# Binder mutations at a mixed hydrophobic and charged site on a LuxR-family regulator

The site on this target, a two-component transcriptional regulator of the LuxR family, combines hydrophobic helical surfaces with charged side chains and neighbouring loops. A binder must cover the nonpolar area while leaving polar groups either paired or exposed to water.

Target sequence: MTGHRTPPALGADASRAAPALDADDRRPTPALDADDRRPTPTLGGDSRHAAPAVGAGDRDLSPGAGGSVRVVIAEDAVLFRAGLTRLIEDHGHRVCAAVGDGDALLDAVTEHRPDIVVADIRMPPTYTDEGLRAALEIRRRHPEVGVLVLSQYIETRYTARLLEGNATGAGYLLKERVADVAEFVGTLVRVATGGTALDPEVVGQLLRATRRADGLAALTPRERDVLALMAEGRSNAGIADALTVSGGTVEKHVAAIFDKLALPPADADNRRVLAVLRYLGT

The starting design is a helical minibinder of 90 residues: MSREMRISMLKDARLIMRFILAMYLTTPKFDMTDELVEFLLYAIEVLEKLDDPETTDEEIADMEKLHADFQKAFLKWFEERKKRQAAEAQ

The two are predicted to dock like this:
């Protein structure tokens, strides 16, 4: 029994209509207390372009405003949509609409004018990037609306598209991060108020991809030929023979490769190994 | 649907179930019944086998059914909770 649990009897679900209200159903939401447990959101330290009023934000927080964020959810998975709705509302914010595809998302943003959209990248009909495309359209047509994109997997190309040009009011998180409720709610408010939020693992992968692409993209065709021959284990003399150039020409290309890959001055054998690893890691 | 796509969708479902468990553990108003919580824990445990490359197509089909059955039970609870909250707001 212990290692081979059977599912609970689902037939009992039909006979277990939800009971009448109990005390837990009536408890005041701790969302007001949750605001007390968290610092008032600021436009995060991610803003390098000096928002004029970072601490109080540009939002009106006068009496009656309450700091409540208005949210549209785009998520086709009914469990996740329900859970996100409950999470957001239990923390004093409002879900204006919860929709299951990119077209419905665009319509809901036009109708409700939310402070932020929370959208899954992969939605019907193809489950590829429908949510990202809708999010990009929202950023273009409704630049005042924050966009927080959720992804099952790290996909650096999608992150680059989302942040291209302007990162303010945009965020990209792994779905697994939503389970950290405190962090998720803080992120929601930060993006809704013009901040930027990225999952730390996404940031790490984006930085590695950017360094790799910038360095390798900066190489000339000849420098790429030299680096490829280095990766085969050839000496500079072997490279010179293969390319029918002088050893001095190869040394010039090797120095340019190290410079463009931003490899610090050190033992030349260490830089050579690092350059080859960079090339093979692509 | 390919085997790879089925596995990917089940891994997403497992992620979502872990999120639902986290909501239950951290949010007093997210008061799923003991029976629903037990079902959730069982479903998560079974879906841990998705990381095993030797998981059979029959096991995948069983996991898909388990996920669908949990989804039905959860949505029933969720809708009844919404009705209770709406009645109390009157």
């Amino acid at each position: 029994m212990t290692g081979h649990r059977t599912p609970p009897a689902l037939g009992a679900d039909a006979s277990r209509a939800a009971p009448a209200l109990d005390a837990d159903d009536r408890r005041p939401t701790p969302a007001l207390d949750a605001d007390d447990r968290r610092p008032t959101p600021t436009l995060g330290g991610d803003s390098r372009h000096a928002a004029p009023a970072v601490g109080a934000g540009d939002r009106d927080l006068s009496p009656g405003a309450g700091g409540s964020v208005r949210v549209v959810i785009a998520e086709d998975a009914v469990l996740f949509r329900a859970g996100l709705t409950r999470l957001i509302e239990d923390h004093g914010h409002r879900v204006c609409a919860a929709v299951g595809d990119g077209d419905a998302l665009l319509d809901a943003v036009t109708e409700h004018r939310p402070d932020i959209v929370v959208a899954d990248i992969r939605m019907p009909p193809t489950y590829t990037d429908e949510g990202l495309r809708a999010a990009l359209e929202i950023r273009r047509r409704h630049p005042e609306v924050g966009v927080l994109v959720l992804s099952q997997y790290i996909e650096t190309r999608y992150t680059a598209r989302l942040l291209e040009g302007n990162a303010t009011g945009a965020g990209y998180l792994l779905k697994e991060r939503v389970a950290d409720v405190a962090e998720f709610v803080g992120t929601l408010v930060r993006v809704a108020t013009g901040g930027t939020a990225l999952d730390p693992e996404v940031v790490g992968q984006l930085l590695r991809a950017t360094r790799r692409a910038d360095g390798l993209a900066a190489l000339t065709p000849r420098e790429r030929d030299v680096l490829a021959l280095m990766a085969e284990g050839r000496s500079n003399a072997g490279i010179a023979d293969a390319l029918t150039v002088s050893g001095g020409t190869v040394e010039k290309h090797v120095a340019a490769i190290f410079d463009k890959l931003a490899l610090p001055p050190a033992d030349a054998d260490n830089r050579r190994v690092l350059a080859v690893l960079r090339y093979l890691g692509t | 649907m390919s085997r790879e796509m089925r596995i990917s969708m089940l891994k997403d479902a497992r992620l979502i179930m872990r999120f639902i468990l986290a909501m239950y553990l951290t949010t007093p108003k997210f008061d799923m019944t003991d029976e629903l919580v037990e079902f959730l824990l069982y479903a998560i445990e079974v879906l841990e086998k998705l990381d095993d490359p030797e998981t059979t197509d029959e096991e995948i089909a069983d996991m898909e059914k388990l996920h669908a059955d949990f989804q039905k039970a959860f949505l029933k609870w969720f809708e009844e909770r919404k009705k209770r909250q709406a009645a109390e707001a009157q």

All structures here, and all verdicts on whether a mutation helps, harms or preserves binding, come from computation rather than measurement. Each mutant is made from the incumbent, the best design so far, and compared with it. Mutations always refer to the binder.

## 1. L15A

L15A scores far below the starting design. In binder helix 1, L15 rests against target K175 and E176, probably covering the nonpolar portions of their side chains. The alanine mutant cannot be placed on the target with confidence, so lost packing is only a plausible explanation, and one that applies to this particular background.

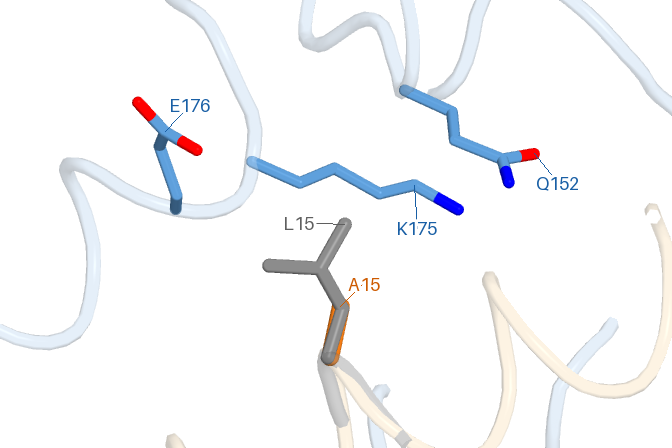
L15A overlaid on the earlier design's pose, with the old side chain in gray, the new one in orange and target Q152, K175 and E176 in blue. Only one of the repeated predictions is pictured each time, with dashes for its possible hydrogen bonds; the description keeps to bonds found in a majority of the models.

## 2. R81D

With R81D, predicted binding is greatly improved. R81 in binder helix 3 puts a positive charge close to target R86, whereas aspartate forms a salt bridge with it. The binder moves somewhat, and its Q85 gives up a hydrogen bond to the same arginine. Turning repulsion into attraction appears to outweigh that loss, and this mutant becomes the incumbent.

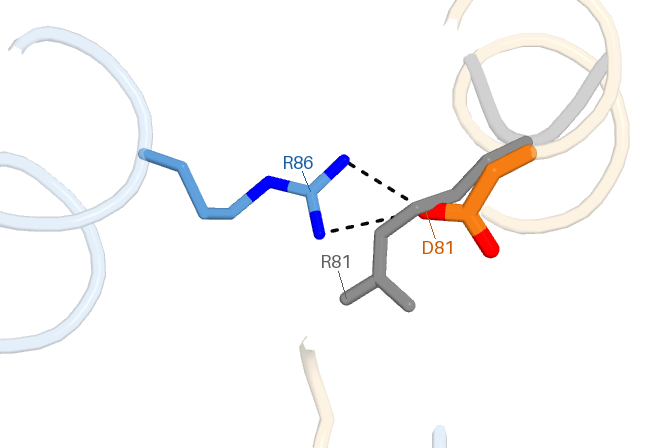
R81D beside target R86, with the old binder overlaid on the new pose.

## 3. L75W

L75W is predicted to be deleterious. Both leucine and tryptophan at this helix 3 position contact target V78, so the larger ring finds no additional partner. The binder resettles, bringing its T27 against target D90. The indole may be awkward to accommodate, although the contacts show no clear cause. Leucine is kept.

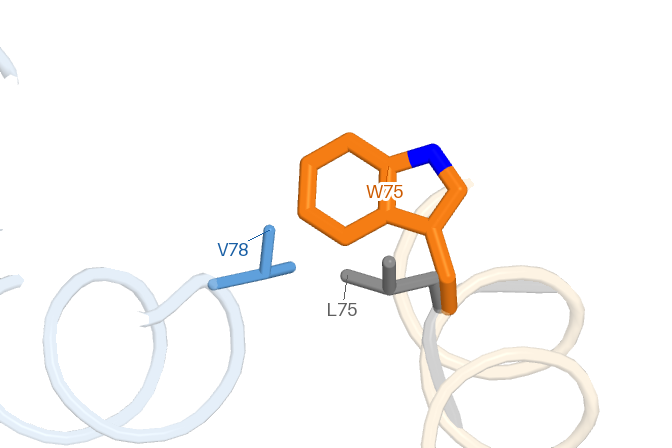
L75W beside target V78, with the old binder overlaid on the new pose.

## 4. D81Y

Predicted binding is sharply reduced by D81Y. Tyrosine lies against target R86 and hydrogen-bonds to it, but the salt bridge is gone, and binder A22 leaves target A179 as the complex adjusts. Taken with the original arginine, this suggests that negative charge matters more here than contact alone. D81 stays.

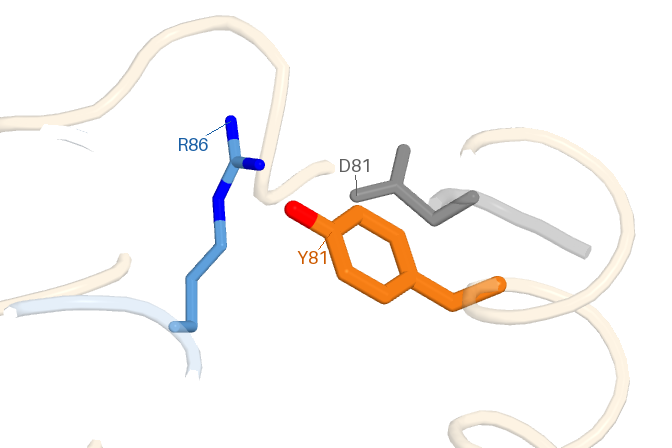
D81Y beside target R86.

## 5. Q71W

The Q71W mutant scores far below the incumbent and is set aside. Q71 in binder helix 3 sits against target L79. A hydrophobic replacement might seem suited to that neighbour, yet the mutant yields no reliable binding geometry. Tryptophan may be too bulky, but there are no new contacts with which to check this.

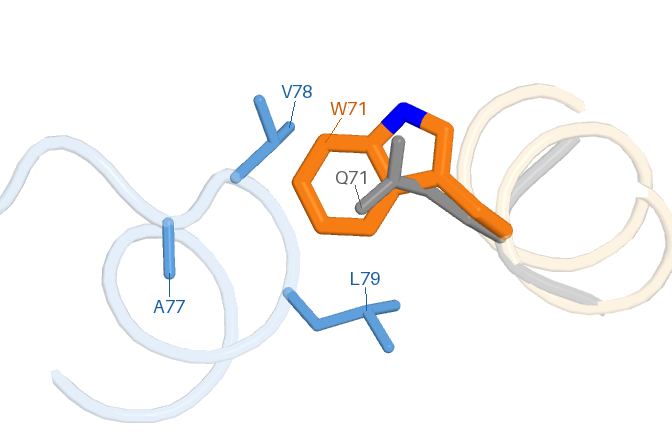
Q71W overlaid on the earlier design's pose, near target A77, V78 and L79.

## 6. D12T

D12T is predicted to be strongly deleterious. D12 in binder helix 1 contacts target Q152 and forms a salt bridge with target K175, despite lying near the target's acidic D120. Threonine removes that repulsion and hydrogen-bonds to Q152, but forfeits the bridge. Binder A22 and F74 also separate from target A179 and A82, respectively. The ion pair seems worth more than the nearby repulsion costs, and D12 is retained.

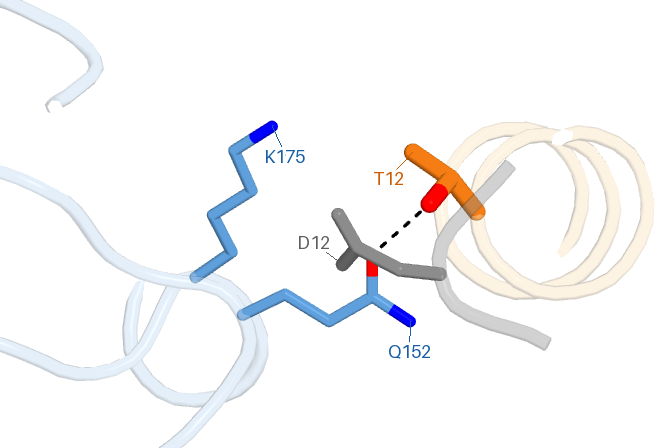
D12T beside target Q152 and K175.

## 7. E45K

E45K leaves predicted binding essentially unchanged. Neither side chain at this helix 2 position makes a persistent contact with the target, which probably explains why a charge reversal is tolerated. Elsewhere, binder F78 reaches target R86 while binder F74 leaves target A82. The mutation is not carried forward.

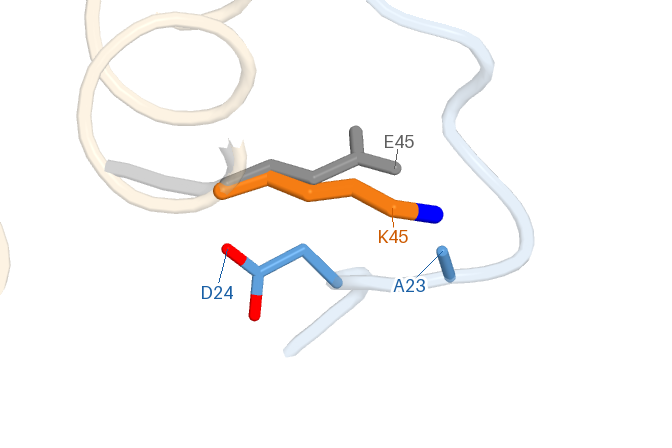
E45K with target A23 and D24, the old binder overlaid on the new pose.

## 8. I16A

I16A scores above the incumbent and replaces it. Alanine at this helix 1 position meets target L79 and F80, just as isoleucine does. The binder repositions, bringing its Y24 against target R5 and its D12 near the like charge of target E75. A smaller side chain may let the helix seat more comfortably while still covering the hydrophobic surface.

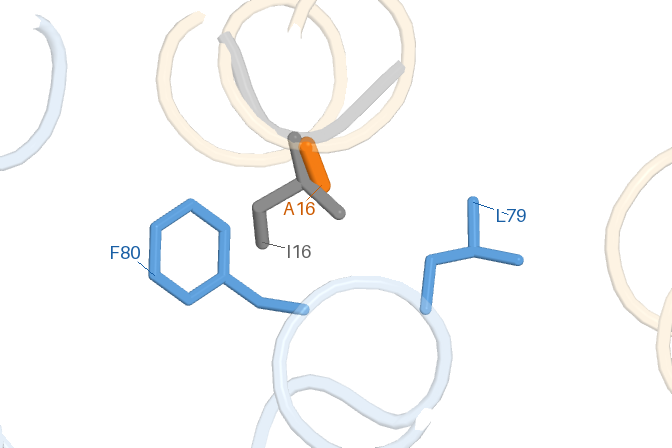
I16A beside target L79 and F80, with the old binder overlaid on the new pose.

## 9. S8Y/F78L

The double mutation S8Y/F78L is predicted to be beneficial, and both changes are carried forward. In binder helix 1, tyrosine preserves the backbone hydrogen bond to target Q152 and exchanges serine's hydrogen bond to target Y153 for packing against target R122, Q152 and Y153. In helix 3, leucine keeps phenylalanine's contacts with target A82 and R86.

Binder R18 and M23 now reach target L32 and G83, respectively, and binder E35 hydrogen-bonds to the backbone of target G11. Contacts from binder Y24 to target R5 and binder F74 to target A82 disappear. The broader aromatic contact is an attractive explanation, but neither mutation is tested alone, so neither can take the credit.

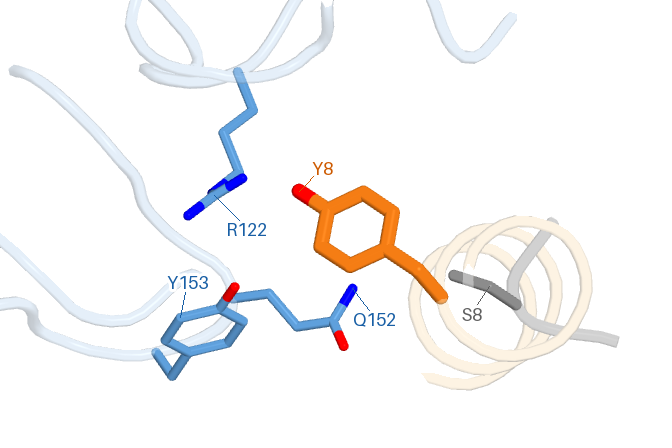
S8Y among target R122, Q152 and Y153.

## 10. A13I/F19W

Predicted binding is reduced with A13I/F19W, and the pair is dropped. Binder F19 lies among target F80, G83, L84, L87 and V178. Tryptophan loses F80 and G83 and picks up target A179, with the binder adopting a different pose. Binder position 13 stays marginal, grazing target L79 as alanine and also target A77 as isoleucine. Added bulk on helix 1 may spoil the fit, though either mutation could be responsible.

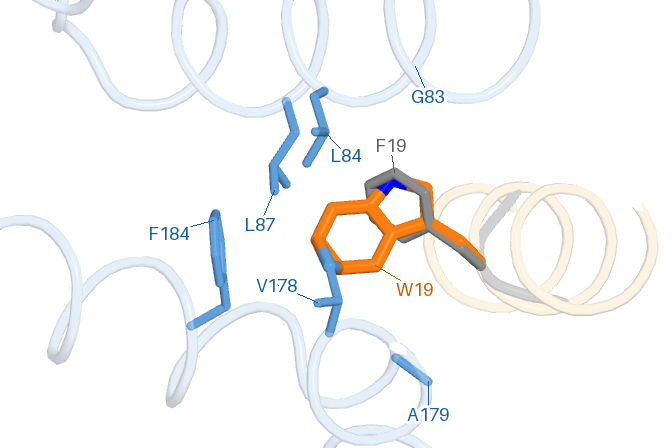
F19W with target G83, L84, L87, V178, A179 and F184, the old binder overlaid on the new pose.

## 11. F39A

F39A is predicted to be neutral. F39 in binder helix 2 contacts target P8 and L10, while alanine only brushes target L21. Binder E35 and Y42 lose their hydrogen bonds to the target backbone, and binder R18 leaves target L32, but binder M17 gains target L79. These contacts with the target's N-terminal loop may contribute little, or the new packing may compensate. The incumbent stands.

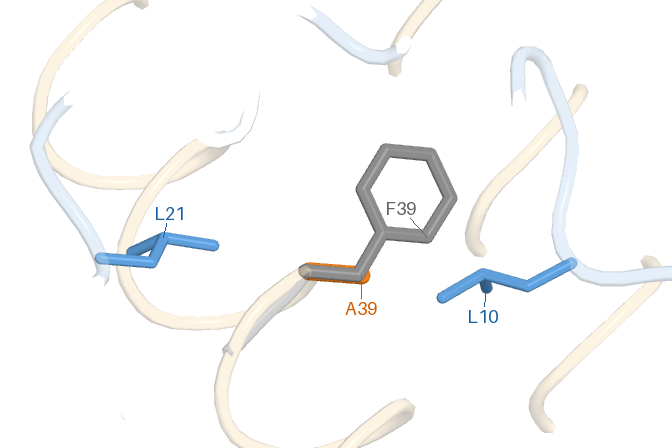
F39A with target L10 and L21, the old binder overlaid on the new pose.

## 12. L15A

Made in the current incumbent, L15A scores about level with it and is not adopted. Binder L15 here contacts target Q152 and E176, whereas alanine only skims target F80 and K175. Binder K11, D12 and M17 gain packing against target Q152, K175 and L79, respectively, while binder R18 and M23 lose target L32 and G83.

The same mutation carries a large predicted penalty in the starting design. The intervening changes may provide enough support elsewhere for neighbouring residues to make up for the missing leucine.

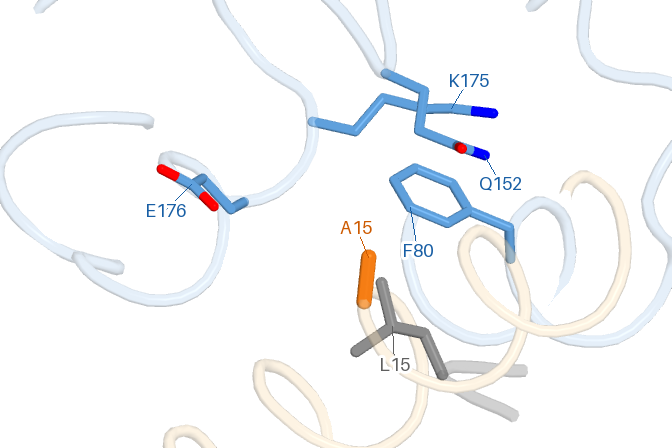
L15A near target F80, Q152, K175 and E176.

## 13. A22K/H67F

A22K/H67F scores below the incumbent and is discarded. Lysine in binder helix 1 keeps alanine's contact with target A179, and phenylalanine in helix 3 turns histidine's glancing approach to target L79 into fuller packing. However, binder R18, Q71 and L78 part from target L32, V78 and R86, respectively. A local gain may come at the expense of the wider fit, but the effects of the two mutations cannot be separated.

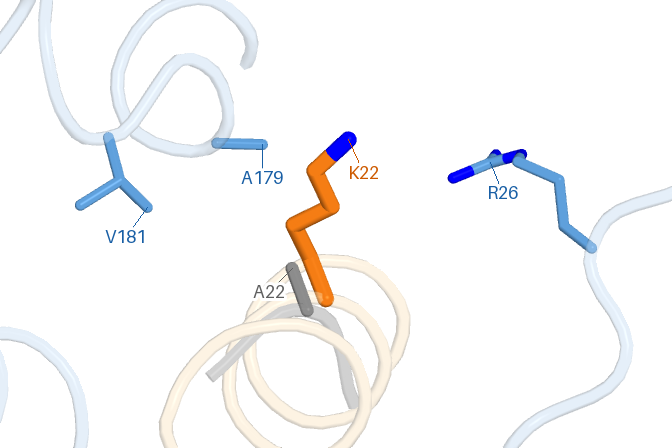
A22K near target R26, A179 and V181.

## 14. E35Y

Predicted binding is about the same with E35Y, so glutamate remains. E35 in binder helix 2 contacts target G11 and hydrogen-bonds to its backbone, while tyrosine scarcely reaches target D13. Binder Y42 loses target P7 and P8, and binder A73 loses target L10, as binder M17 gains target L79. As with F39A, contacts with the N-terminal loop appear replaceable.

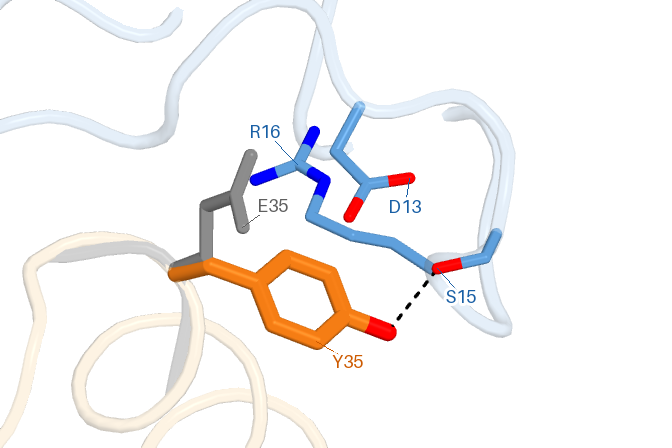
E35Y with target D13, S15 and R16, the old binder overlaid on the new pose.

## The resulting design and the site's preferences

The best design of the series carries S8Y/I16A/F78L/R81D. It scores far above the start, and its interface is predicted with confidence.

Final sequence: MSREMRIYMLKDARLAMRFILAMYLTTPKFDMTDELVEFLLYAIEVLEKLDDPETTDEEIADMEKLHADFQKAFLKWLEEDKKRQAAEAQ

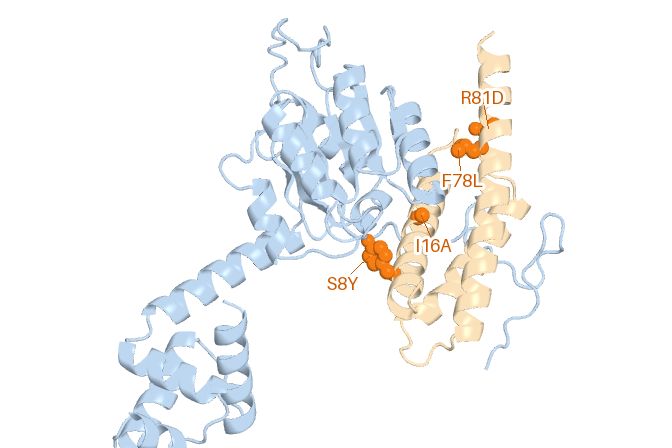
The final complex, with the target in pale blue, the binder in pale orange and side chains that differ from the start as orange spheres.

The predictions favor a closely fitted hydrophobic centre flanked by salt bridges, carried mainly by binder helices 1 and 3. Acidic residues are preferred at binder positions 12 and 81, facing target K175 and R86. Between them, the best model has a small residue at binder position 16 against target L79 and F80, and phenylalanine at 19 against the patch around target L84, L87 and V178. Binder Q71 and L75 cover target V78. Tyrosine at binder position 8 and leucine at 78 are favored as a pair, while the need for leucine at 15 depends on the background. Helix 2 positions 35, 39 and 45 tolerate the substitutions tried.

The predictions disfavor a positive charge facing target R86, the loss of either salt bridge, tryptophan at binder position 71 or 75, and the bulkier pairs A13I/F19W and A22K/H67F.